# A nanobody against a Rhizobium thermonuclease family protein, one replacement at a time

The starting design was a 118-residue nanobody set against a helix and the neighbouring loops of a thermonuclease family protein from Rhizobium. All structures and binding effects described here are predictions made by computer, not laboratory measurements.

Target sequence: PGAGDGVAPQPADVPQQAETAGGQAASPATKKPMELARPAVENAGILSFGERRLQLAGIVPTPVDRICGPAGRQWPCGMMAKTALRLLLRNRAVTCDLQTVEWKETVTTACRLGTEDLSAWLAENGWAEPAAGSPLTSAAEKARQAGKGLYGDDPRRN

Starting nanobody: QVQLQESGGGLVQPGGSLRLSCAASGSGVTFPIAGWYRQVPGKERELVATINSDGDKYFADSARGRFTISRGNAKNTVYLQMNNLKPEDTAVYYCWSFLFLGGPEDTWGQGTQVTVSS

Computed backbone of the complex, before any changes:
Amino acid sequence: PGAGDGVAPQPADVPQQAETAGGQAASPATKKPMELARPAVENAGILSFGERRLQLAGIVPTPVDRICGPAGRQWPCGMMAKTALRLLLRNRAVTCDLQTVEWKETVTTACRLGTEDLSAWLAENGWAEPAAGSPLTSAAEKARQAGKGLYGDDPRRN
Amino acid sequence: QVQLQESGGGLVQPGGSLRLSCAASGSGVTFPIAGWYRQVPGKERELVATINSDGDKYFADSARGRFTISRGNAKNTVYLQMNNLKPEDTAVYYCWSFLFLGGPEDTWGQGTQVTVSS
């Protein structure tokens, strides 16, 4: 396996500026809270604003086509997670931490509805799994213990 | 306040078709997600099909290829077109939708009987 890609993956790109070293203050460009109107929900974890796409930080987006539940009791948990986030937002503006209000590649960052962090809300309600190393792991564990969202059975089954 | 009214059930021969309709009533109501479950007496409800406001659709394996689901122009109606019906499709079919305001709140119709028998 390593031989085929045998050139060590060149993370030099990661440090090719060597963090040009020190350009940190100016160099990790400062993100600031910016209000974005009319978020469209692509799934539980990805928002769009026209052509601009944004992934919510700290969670793994839940694909719309995700199916949960055991054989014979499956349910469309991805569609429900998307719907849950859409209903929370109700087309209201969100505040996201951004360098600029224009961007082309999908950005990953935090967004809030008022004081409600959207990634935390998704994790707490079991609609998106926490990303590896995320501080949302404890919230997701509580959702799992409570059988919420992705962690539970189809809520419409009697 | 949302109320769902199903129609279109009935008796049909194997191979036949039925179109179930579900109309929502209530002021200004649109459904972000809705669909159909079915239930044979003594068994749990079984998901048949769902559709959301973006047009994403899901079909249970038993329905895929034979059933289609759609929304009406006013977005307060959901249809289930059932083709090539088989005796095992006999069940009470329930329209469902939910408002999701901090937690799931299902809204169900009263059900319509579909019977496939020669």

Residues are numbered sequentially along each chain, not by an antibody scheme.

The nanobody's P32, I33, F98 and F100 covered a largely nonpolar stretch of the target helix, including M79, M80, T83 and L87. In CDR2, D54 and D56 formed salt bridges with the helix's basic residues, and Y58 lay against the target's I67 and P76. The nanobody's Y37, W96, D106 and W108 gathered around the target's R156.

Each mutant carried one replacement in the nanobody and was compared with the reference, meaning the best design up to that point.

## D106→H

D106→H, in CDR3, was predicted to be damaging. Histidine traded aspartate's contact with the target's R156 for a hydrogen bond to the backbone of P155, and the nanobody's Y37 lost its bond to the target's D154. Removing a negative charge beside an arginine probably cost more than the new bond returned.

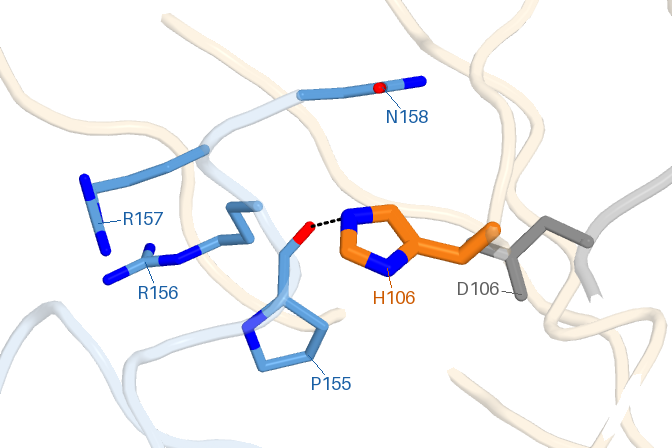
D106→H near the target's P155, R156 and R157, with the old side chain gray, the new one orange and target residues blue. Here and below, any dashes link polar atoms that lie close in one sampled model; a bond that most other predictions lack is treated as absent in the text.

## Y58→R

With Y58→R in CDR2, predicted binding was weaker. Arginine still reached the target's I67 and added a hydrogen bond to the backbone of D65, but it gave up tyrosine's contact with P76. The nanobody's D56 also left the target's V64, and the Y37 bond to D154 disappeared. Lost packing may have outweighed the polar gain.

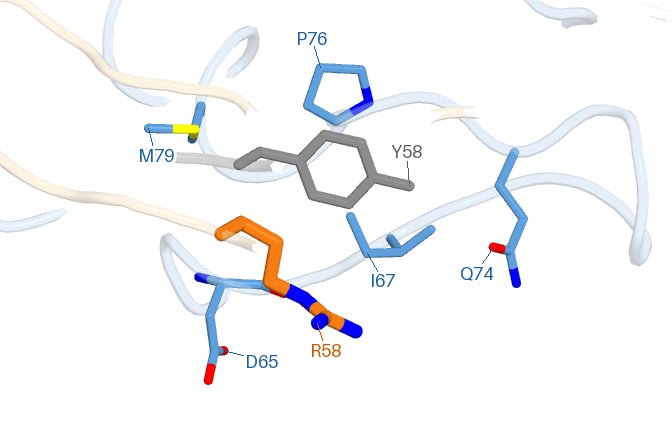
Y58→R with the target's D65, I67 and P76.

## Y58→D

Y58→D was predicted to be severely damaging. The mutant could not be placed reliably on the target, so its contacts are unknown. A short, charged side chain is plausibly a poor substitute for a ring covering the target's nonpolar I67 and P76.

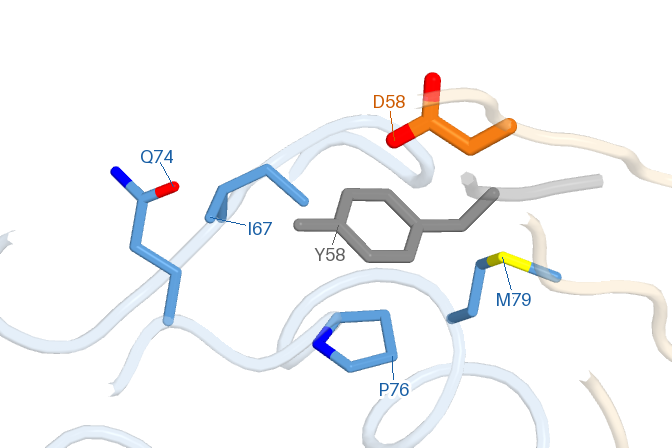
Y58→D with the target's I67, Q74, P76 and M79.

## L99→I

The CDR3 replacement L99→I was predicted to be tolerated. Neither isomer made a lasting contact with the target, which probably explains the lack of change. The starting design remained the reference.

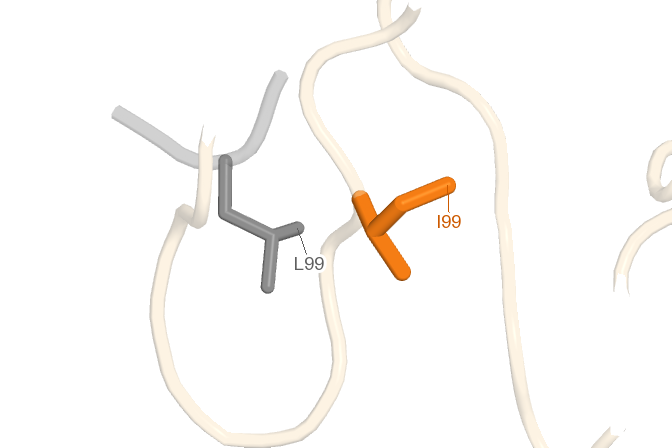
L99→I, with the old binder overlaid on the new pose and no target residue close enough to draw.

## L101→A

L101→A left predicted binding about the same, and it was not kept. Both leucine and alanine at this CDR3 position stayed clear of the target. Contacts shifted elsewhere, including those of the nanobody's Y37 and W96, with no apparent net effect.

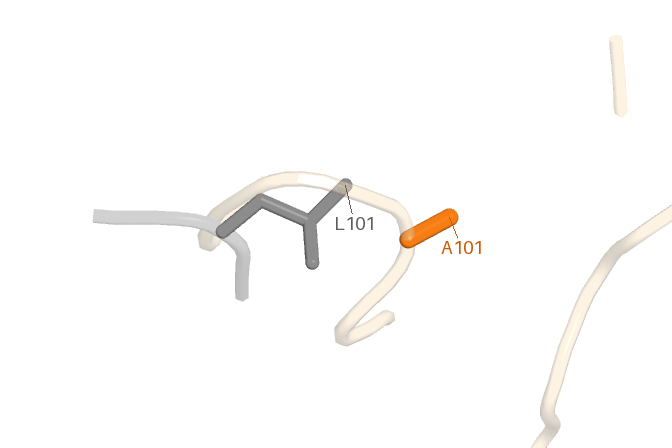
L101→A, with the old binder overlaid on the new pose and no target residue within drawing range.

## N52→D

N52→D, in CDR2, was predicted to stabilize the complex, and this mutant became the reference. Asparagine had rested against the target's M79, whereas aspartate formed a salt bridge with K82. The two are similar in size, so the added charge beside a lysine is the likely explanation. Elsewhere in the nanobody, Y37 switched its hydrogen bond from D154 to the target's Q74 backbone, E44 met G72, and W96 met P76.

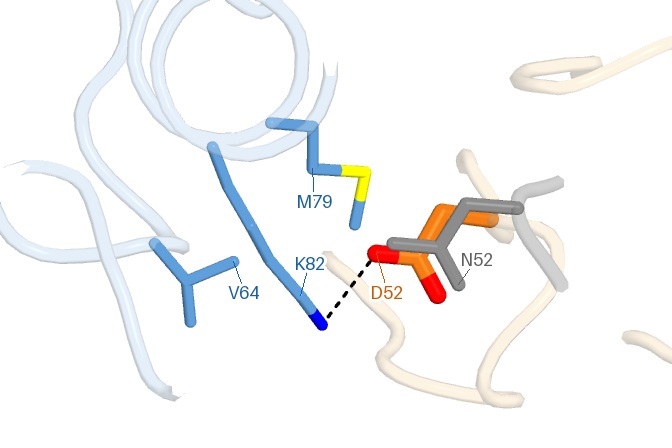
N52→D with the target's V64, M79 and K82.

## F98→Y

Predicted binding was stronger with F98→Y, which was carried forward alongside D52. This CDR3 ring already touched the target's M80 and R156. Tyrosine kept both, reached P76 and made a hydrogen bond to D154. Its hydroxyl seems to suit a spot where nonpolar surface borders charged residues.

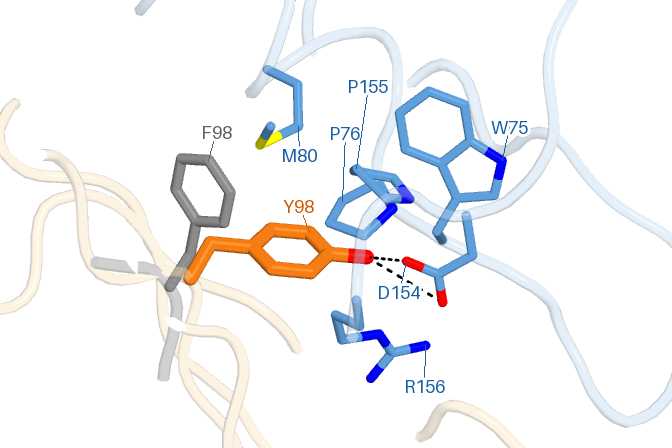
F98→Y among the target's P76, M80, D154 and R156.

## D106→H with D52 and Y98 in place

On this background, D106→H was predicted to destabilize the complex. Aspartate had lain against the target's R156, but histidine found no steady partner, and the nanobody's Y98 lost hold of both D154 and R156. The same outcome on two backgrounds suggests that an acid belongs beside this arginine.

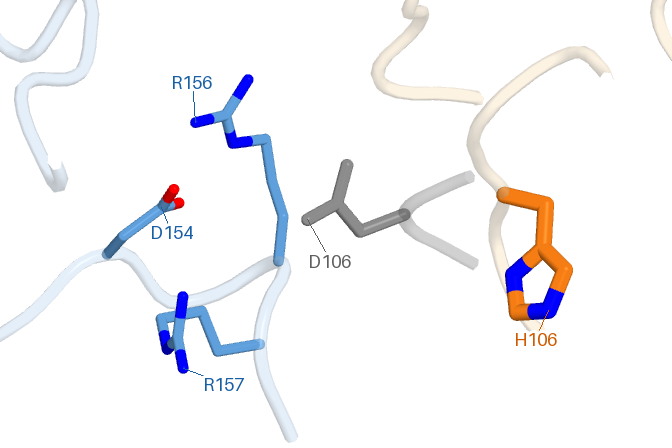
D106→H with the target's D154, R156 and R157.

## Y98→H

Y98→H was predicted to be damaging, so tyrosine stayed. Histidine retained the target's M80 but lost P76, R156 and the hydrogen bond to D154. Other contacts rearranged, with the nanobody's T50 leaving M79, for example. The smaller, more polar ring probably could not span the site as tyrosine did.

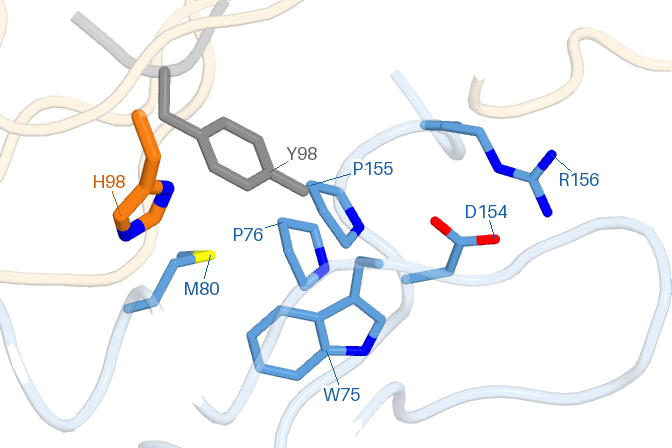
Y98→H among the target's P76, M80, D154 and R156.

## P32→L

P32→L, in CDR1, was predicted to be advantageous and joined D52 and Y98 in the reference. Proline had only grazed the target's T83, while the longer leucine settled against it. The nanobody's Y98 also gained T83, P104 reached L87, and W108 reached N158.

Y98 lost its contact with R156 and its bond to D154, so the predicted gain did not need that bond. Fuller coverage of the helix is a likely explanation, although removing proline may also have freed the loop.

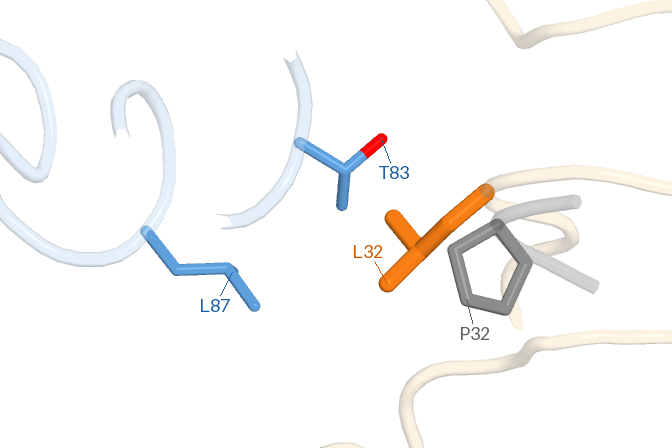
P32→L with the target's T83 and L87.

## I33→L

Predicted binding was much weaker with I33→L in CDR1. Leucine touched the target's M79 and M80 just as isoleucine had, while the nanobody's L32 gained L87 and W96 lost P76. These small shifts do not explain so large a drop.

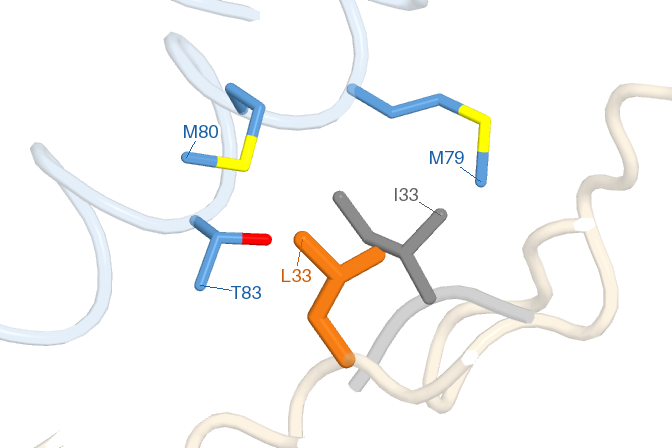
I33→L with the target's M79, M80 and T83.

## I33→V

I33→V was predicted to be tolerated, but with no gain it was not adopted. The shorter valine kept the target's M79 and lost M80, which the nanobody's W96 picked up. Valine and isoleucine both branch at the beta carbon and leucine does not, so that shape may be what this position needs.

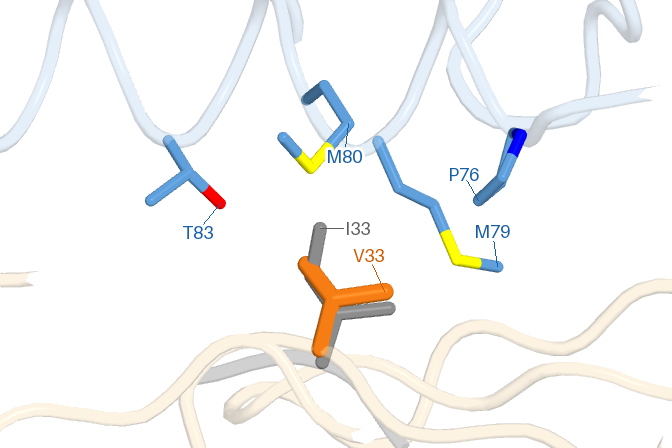
I33→V with the target's P76, M79, M80 and T83.

## K57→V

K57→V made little difference to predicted binding, and lysine was retained. Both side chains only skimmed the target's D65 and M79, suggesting that this CDR2 position contributed little.

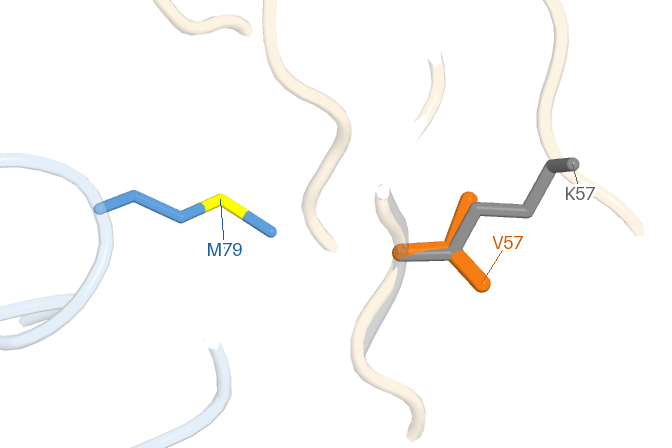
K57→V near the target's M79.

## D54→E

Lengthening the CDR2 acid with D54→E was predicted to be neutral, leaving the reference unchanged. Glutamate preserved the salt bridges to the target's K82 and R86 and added some packing against R86. Charge appeared to matter more here than length.

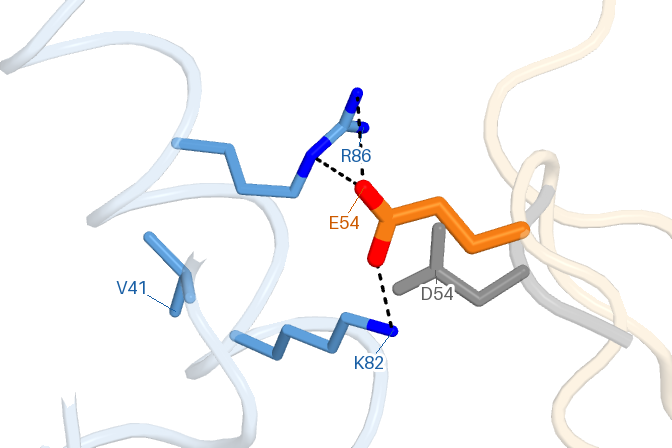
D54→E with the target's V41, K82 and R86.

## Y58→K

Y58→K was predicted to be tolerated, without displacing the reference. By this stage tyrosine rested only on the target's I67. Lysine kept that contact and added D65, although the nanobody's L47 lost Q74 and W108 lost N158.

Lysine's long carbon chain may stand in for the ring in a way aspartate cannot. Arginine had been tried when tyrosine still had P76 to lose, so the two basic residues are not directly comparable.

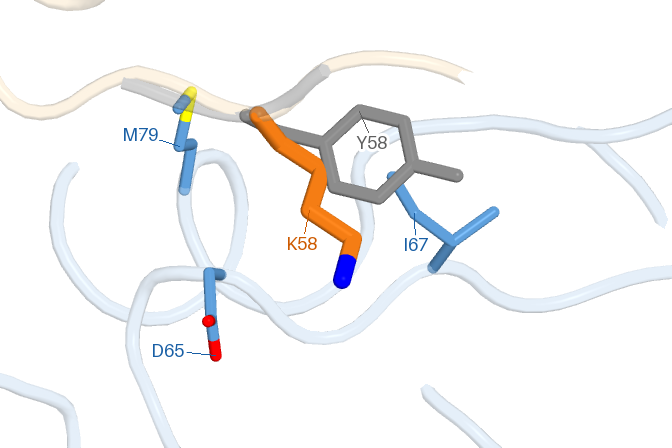
Y58→K with the target's D65, I67 and M79.

## The resulting design

The best design overall was P32→L + N52→D + F98→Y. Its predicted binding was much stronger than that of the starting design, and its interface was modelled with confidence.

Final nanobody: QVQLQESGGGLVQPGGSLRLSCAASGSGVTFLIAGWYRQVPGKERELVATIDSDGDKYFADSARGRFTISRGNAKNTVYLQMNNLKPEDTAVYYCWSYLFLGGPEDTWGQGTQVTVSS

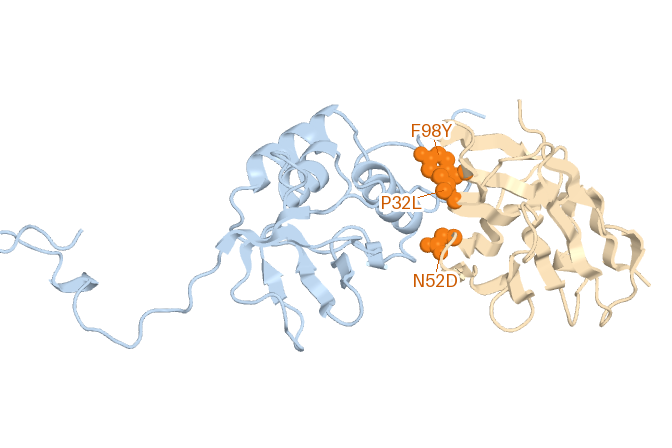
The whole final complex, with the target pale blue, the nanobody pale orange and the side chains that differ from the start as orange spheres.

## What this target wants from a binder

The predictions favor nonpolar coverage of the target helix at M79, M80, T83 and L87. In the nanobody, that meant leucine at 32, beta-branched isoleucine or valine at 33, and tyrosine at 98, with F100 and P104 against L87.

They also favor acids facing the target's K82 and R86. Aspartate was preferred to asparagine at nanobody position 52, either acid served at 54, and D56 completed the cluster. Beside the target's R156, they favor keeping D106, accompanied by the untested aromatics Y37, W96 and W108. Position 58 appears to need a side chain large enough to lie on the target's I67, such as tyrosine or lysine.

The replacements to avoid, on these predictions, are above all aspartate at 58 and leucine at 33, followed by histidine at 98 or 106 and arginine at 58. Those tried at 57, 99 and 101, which had little or no contact with the target, offered no predicted gain.